The target was a UspA domain-containing protein from Pseudomonadota.

Target sequence: MKILLPVDGSECSLRAVDHLITHVSWFRDVPEIHLLHVHAPIPIGRVQAHVGKETLHAYYLEEGQEHLAAAQKKLDAAGRFHTTHIHVGQPAEVIARVAGDLACDLIVMGSHGWGGIAGLVMGSVASRTLHLAPCPVLLVK

Starting binder sequence: QNKLYFEGPPEEFMDIMFAAAEEGSDEAIKDGLRELVKKDFSDQALLNFGVMMEIPEEEVKEIIKEVRQ

Here is the predicted structure of the unmutated complex.
């Protein structure tokens, strides 16, 4: 069983990680966990044109690793192996594409990201992922 | 055994964006957007280009309509 676990470092995304760790025994076999962070493209602007592609690459890697750090720490503490993915693009579109490319059986994700709005049932990334996903999605509040 | 994979934005999108930013004029930036429209990048990618390059959303939409006519 392959599980895609998208995280943005928010509390809601980390609750999704905790939920998966707590309920791993529900699966007959140990799941293959794919941890994913999707970074939005940063503003390059006229001022940033002198940075170069290699520096921008390193920036995305460092930022992505920072956003993954808490989730990785939780998985490591639980003794759970995982493959880590950092992608740049639109979150829901990348999540759906990666789930398809990896032939994931399930996506486990938070229902909200950063800046969750009181009274909303589900964030825009979660709702769009539900529409695009090639497999079932487990939303964790 | 934990592995890390990285995938950045599409190379062609980045090449067009950097070239437009290097030119730096408003017209060069709008020409970069027109090129992305002609290459069938998604509406969301085109809107993100506008945010990144400081083109008002209304103007991005106008350019998209003009190129697709």
């Amino acid at each position: 069983m392959k599980i895609l676990l998208p995280v943005d470092g928010s509390e809601c995304s980390l609750r999704a990680v905790d939920h998966l760790i707590t309920h791993v025994s529900w699966f007959r076999d140990v799941p293959e966990i794919h941890l994913l962070h999707v970074h939005a493209p940063i503003p390059i602007g006229r001022v940033q044109a002198h940075v170069g592609k290699e520096t921008l690459h390193a920036y995305y890697l460092e930022e992505g690793q920072e956003h993954l750090a808490a989730a990785q720490k939780k998985l490591d503490a639980a003794g759970r192996f995982h493959t880590t993915h950092i992608h740049v693009g639109q979150p829901a579109e990348v999540i759906a594409r990666v789930a398809g490319d990896l032939a994931c059986d399930l996506i486990v994700m938070g229902s909200h990201g950063w800046g969750g709005i009181a009274g909303l049932v589900m964030g825009s990334v979660a709702s769009r992922t539900l529409h695009l996903a090639p497999c079932p999605v487990l939303l964790v509040k | 055994q934990n592995k890390l994979y990285f995938e950045g934005p599409p190379e062609e999108f980045m090449d067009i964006m950097f070239a437009a930013a290097e030119e730096g004029s408003d017209e060069a930036i709008k020409d970069g957007l027109r090129e992305l429209v002609k290459k069938d990048f998604s509406d969301q990618a085109l809107l993100n280009f506008g945010v990144m390059m400081e083109i008002p959303e209304e103007e991005v939409k106008e350019i998209i309509k003009e190129v697709r006519q």

All structures and outcomes below were predicted by computation, and none was measured in an experiment.

## Mutant 1

The binder edits I to S at position 29 and N to L at position 48 lowered computed binding relative to the starting design, which was retained. I29, in helix 2, had rested against target R46, while N48, in helix 3, had grazed target Q90. The mutant could not be placed reliably, so its contacts were unknown.

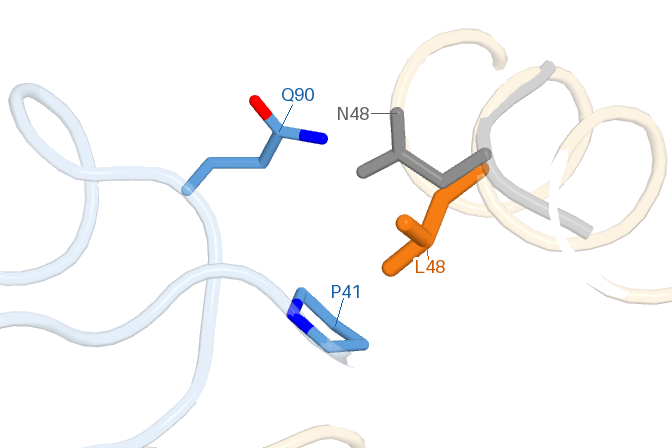
N to L at position 48, overlaid on the earlier pose, with the old side chain gray, the new one orange and target P41 and Q90 blue. These views use one predicted model apiece and draw its polar contacts as dashes; the text goes by what most predictions agree on, which may be fewer bonds.

## Mutant 2

With P to T at position 9 and A to K at position 21, computed binding fell sharply, and both were discarded. Loop residue P9 had leaned on target V88, and A21 in helix 1 had skimmed target G45, R46 and A49. No dependable pose emerged, but a looser loop or a crowded lysine could have been responsible.

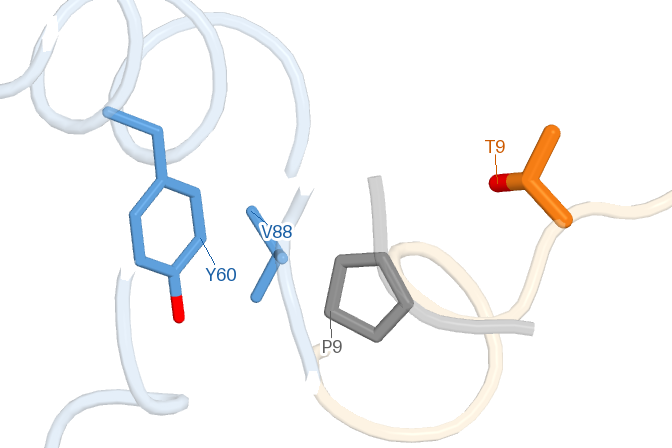
P to T at position 9, overlaid on the earlier pose beside target Y60 and V88.

## Mutant 3

N to H at position 48 and M to S at position 53 had a negative predicted effect, leaving the starting design in place. These helix 3 residues had only brushed target Q90 and G45, respectively. Such faint contacts did not explain the decline, and the new pose was uncertain.

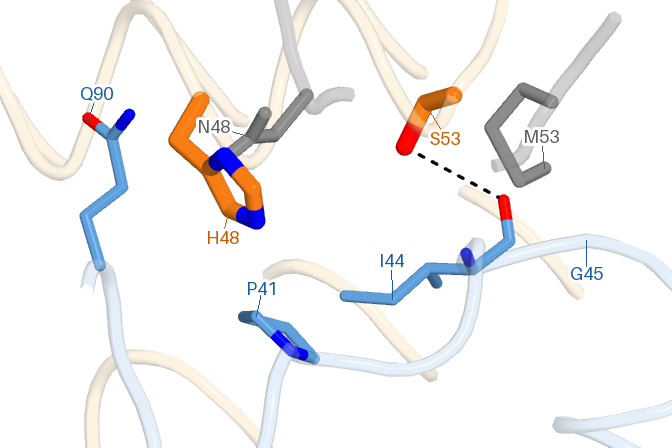
N to H at position 48 and M to S at position 53, with target P41, I44, G45 and Q90.

## Mutant 4

F to A at position 13 and N to D at position 48 raised computed binding greatly, making this the best design so far. Unlike the asparagine, D48 packed against target P41 and hydrogen-bonded to target Q90. Position 13 had no stable target contact before or after, which suggested a larger role for D48, although neither edit was isolated. Elsewhere, binder L4 gained contact with target Q65 and binder M52 with target I44, while binder D26 and I29 let go of target R46.

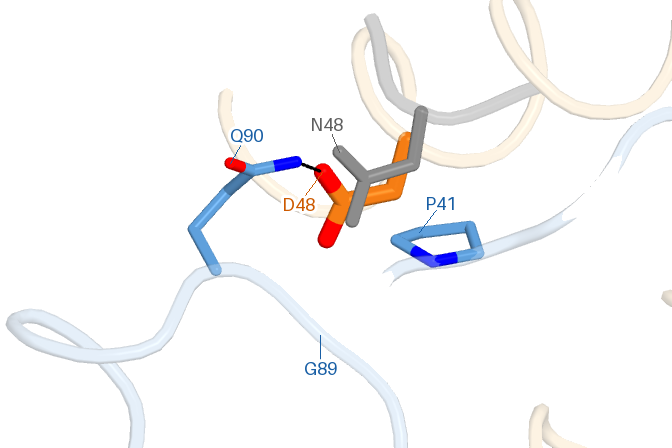
N to D at position 48 near target P41, G89 and Q90, with the old binder overlaid on the new pose.

## Mutant 5

For G to P at position 8 and F to L at position 18, the predicted effect was positive, and both were carried forward. G8 had hardly reached target V88, whereas P8 sat against target H57 and may have stiffened the loop. In helix 1, L18 kept target I44, A49 and K53 but exchanged G52 and L56 for Q48. Binder M14 and A21 also reached target I44, suggesting better burial of that hydrophobic side chain, though binder D48 lost its hydrogen bond.

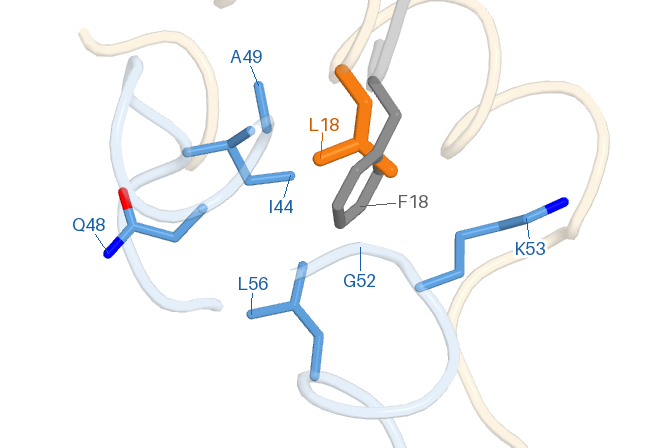
F to L at position 18 among target I44, Q48, A49, G52, K53 and L56.

## Mutant 6

F to H at position 6 and M to V at position 52 sent computed binding far below the best design so far, and neither was kept. F6, on the binder's strand, had nestled among target H57, Y60, L61 and I86. M52 had covered target P41 and I44 and formed a backbone hydrogen bond with the latter. The new pose was unreliable; polar histidine and short valine may have suited these largely hydrophobic surfaces poorly.

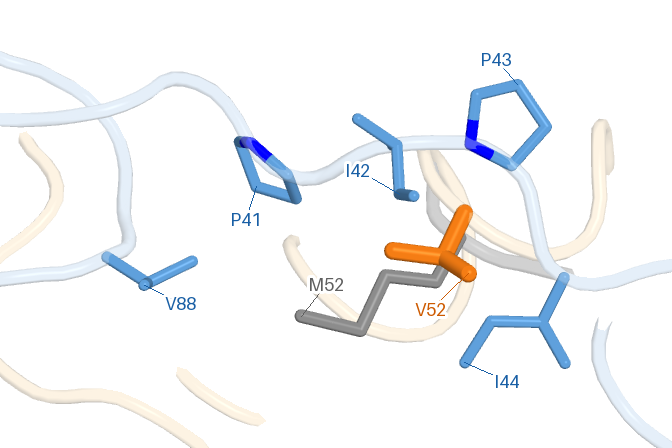
M to V at position 52, overlaid on the earlier pose near target P41, I42, P43, I44 and V88.

## Mutant 7

Q to F at position 44 and D to N at position 48 had a strongly negative predicted effect and were dropped. F44 still met target E93, and N48 packed more closely on target P41 and G89. However, binder M14 and A21 lost target I44. Setting a nonpolar ring beside a carboxylate, or undoing the earlier aspartate edit, may have been costly.

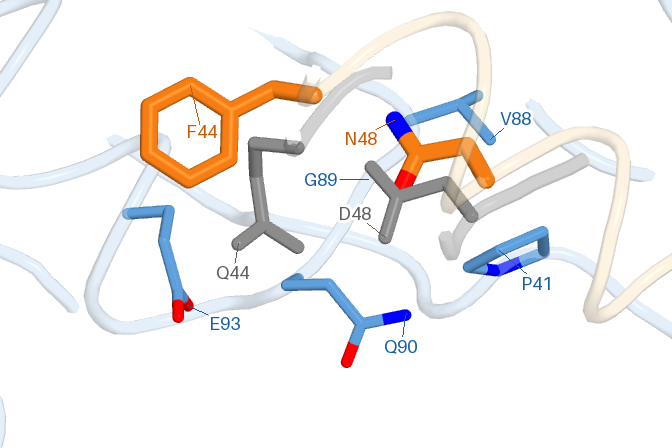
Q to F at position 44 and D to N at position 48, with target P41, V88, G89, Q90 and E93.

## Mutant 8

After N to T at position 2 and E to Q at position 11, computed binding went down, so neither was adopted. T2 retained the contacts with target H82 but lost the hydrogen bond to target D76. Q11 still lay against target K53 but, being neutral, could not keep the salt bridge. Either loss could have mattered.

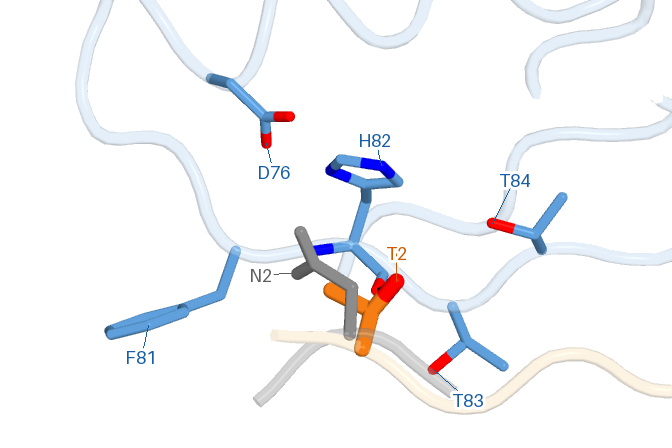
N to T at position 2 beside target D76, F81, H82, T83 and T84.

## Mutant 9

Combining D to E at position 26 with M to I at position 52 cut computed binding steeply, and the pair was set aside. Position 26 gained only a glancing contact with target R46. I52 preserved packing on target P41 and I44 and added a backbone hydrogen bond to target G45. Binder M14 and L18 lost target I44, so the branched isoleucine may have disturbed neighboring packing.

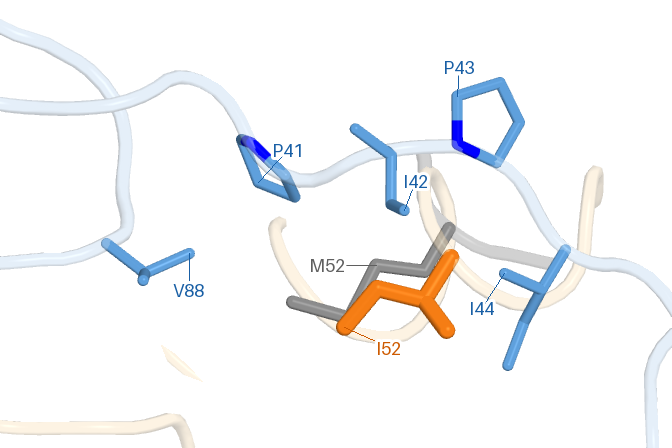
M to I at position 52 with target P41, I42, P43, I44 and V88.

## Mutant 10

The predicted effect of E to L at position 11 and Q to R at position 44 was strongly negative, and the best design so far stood. L11 gave up the salt bridge and most of the packing with target K53. R44 lost contact with target E93 despite their opposite charges. Binder M14 and L18 again came away from target I44, although binder M53 reached it.

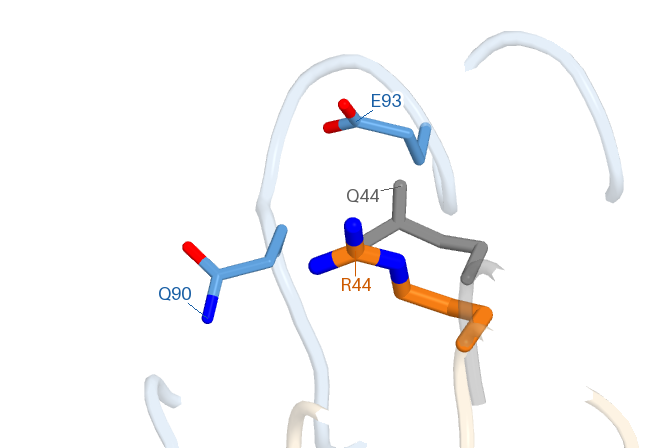
Q to R at position 44 near target Q90 and E93.

## Mutant 11

With Q to E at position 44 and M to I at position 52, computed binding dropped heavily, and neither was retained. Both positions held their contacts, but E44 put a negative charge against target E93, a plausible source of repulsion. Helix 1 also lost packing on target G45, Q48 and L56, which restored hydrogen bonds to target V88 and Q90 apparently did not offset.

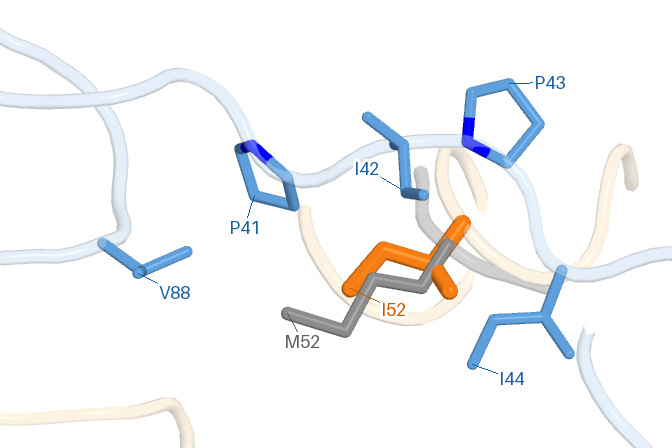
M to I at position 52 beside target P41, I42, P43, I44 and V88.

## Mutant 12

D to G at position 15 and E to D at position 23 brought computed binding down and were not kept. G15 removed a salt bridge to target K53, and glycine may also have destabilized helix 1. Position 23 remained at the fringe of target R46, making it the less likely cause.

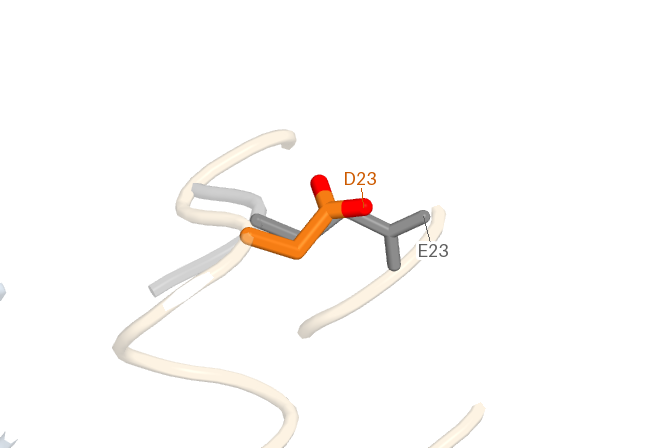
E to D at position 23, with no target residue near enough to draw.

## Mutant 13

For Q to N at position 44 and E to R at position 62, the predicted effect was negative, and both were discarded. The shorter N44 still reached target E93, and position 62 in helix 4 had no lasting target contact in either form. Binder M14, L18 and A21 all lost target I44, which may have outweighed polar contacts gained elsewhere.

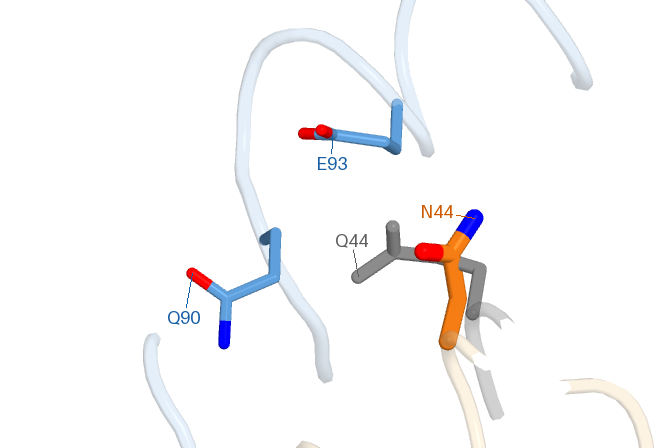
Q to N at position 44 with target Q90 and E93.

## Mutant 14

With E to D at position 11 and M to L at position 53, computed binding went up, giving a new best design so far. The contacts did not explain the gain. D11 lost the salt bridge and only skirted target K53 and H57, while binder position 53 had no stable target contact before or after. Unlike glutamine and leucine at position 11, aspartate did preserve a negative charge near the target lysine.

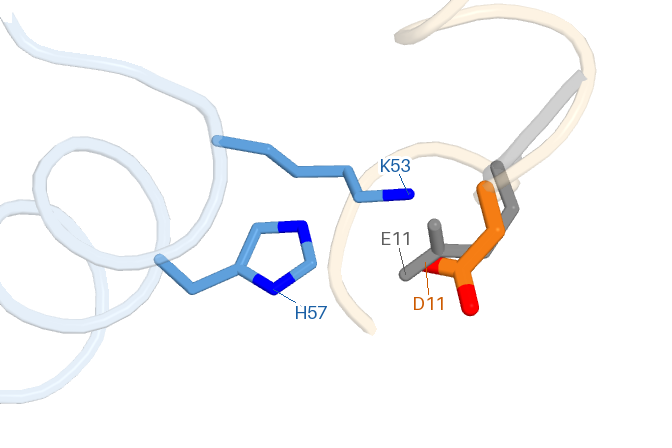
E to D at position 11 near target K53 and H57.

## Mutant 15

F to Q at position 6 and L to E at position 18 had a large negative predicted effect and were rejected. F6 had engaged target H57, Y60, L61 and I86, and L18 had lain against target I44, Q48 and K53. No trustworthy pose was obtained, but polar replacements probably sacrificed hydrophobic packing at one or both patches.

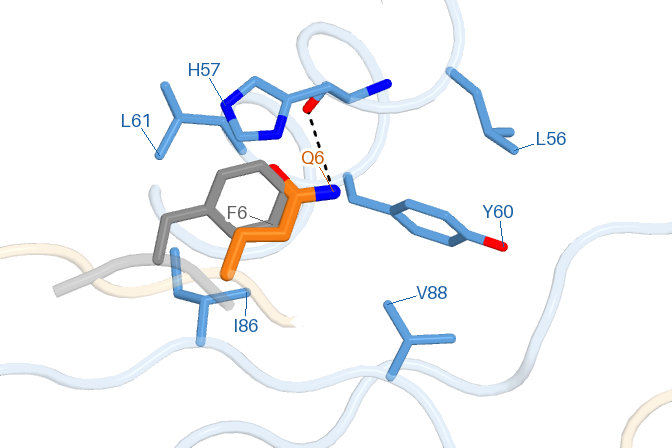
F to Q at position 6 among target L56, H57, Y60, L61, I86 and V88.

## Mutant 16

E to A at position 22 and E to Y at position 54 reduced computed binding, so neither was carried forward. E22 had only grazed target R46 and A49, whereas the A22 backbone hydrogen-bonded to R46. Y54 kept the loop's contact with target P43. These contacts left the decline unexplained.

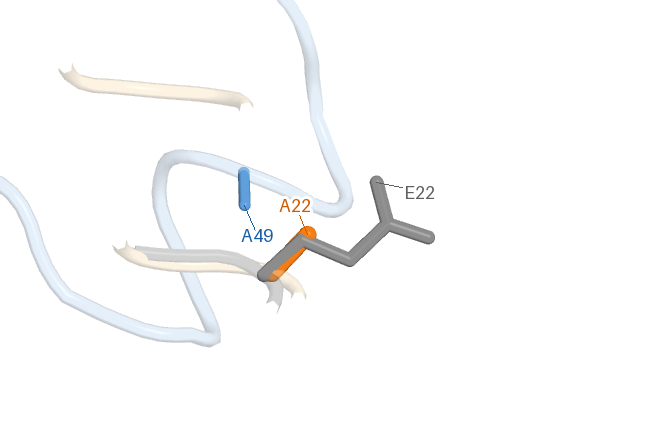
E to A at position 22 beside target A49.

## Mutant 17

K to Q at position 3 and E to N at position 7 left computed binding essentially unchanged, and they were not adopted. Q3 and N7 kept their backbone hydrogen bonds to target T84 and I86, respectively, and N7 still packed against and hydrogen-bonded to target H87. Strands pair through their backbones, which probably explained the tolerance.

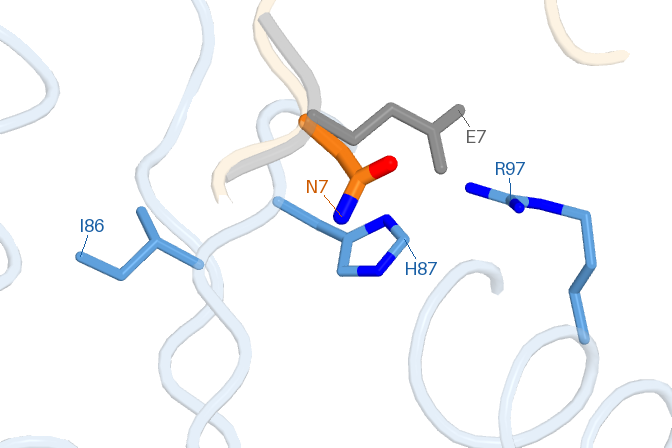
E to N at position 7 with target I86, H87 and R97.

## Final design

Mutant 14 was the best overall, with predicted binding far above the start. It carried G to P at position 8, E to D at position 11, F to A at position 13, F to L at position 18, N to D at position 48 and M to L at position 53.

Final binder sequence: QNKLYFEPPPDEAMDIMLAAAEEGSDEAIKDGLRELVKKDFSDQALLDFGVMLEIPEEEVKEIIKEVRQ

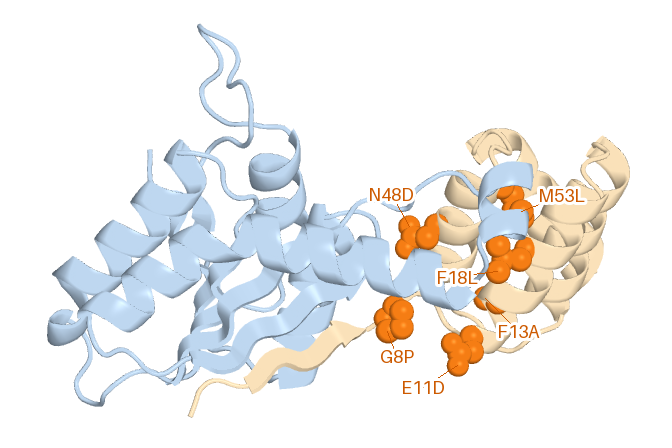
The final complex, with the target pale blue, the binder pale orange and side chains that differ from the start as orange spheres.

## What the predictions favored

Because edits came in pairs, preferences at single positions remained inferences. The predictions favored a binder strand at positions 3 to 7 paired with target T84 to I86, with aromatic F6 against target Y60 and L61. At its ends, they favored a hydrogen-bonding N2 near target D76 and prolines at positions 8 and 9.

They also favored surrounding target I44 with the binder's nonpolar M14, M17, L18, A21 and unbranched M52. Acidic side chains were preferred at binder positions 11 and 15, near target K53, along with aspartate at 48 and glutamine at 44, beside target E93.

The changes to avoid were polar residues at binder positions 6 and 18, lysine at 21, and valine or isoleucine at 52. Extra hydrogen bonds did not rescue predicted binding when helix 1 lost its packing around target I44.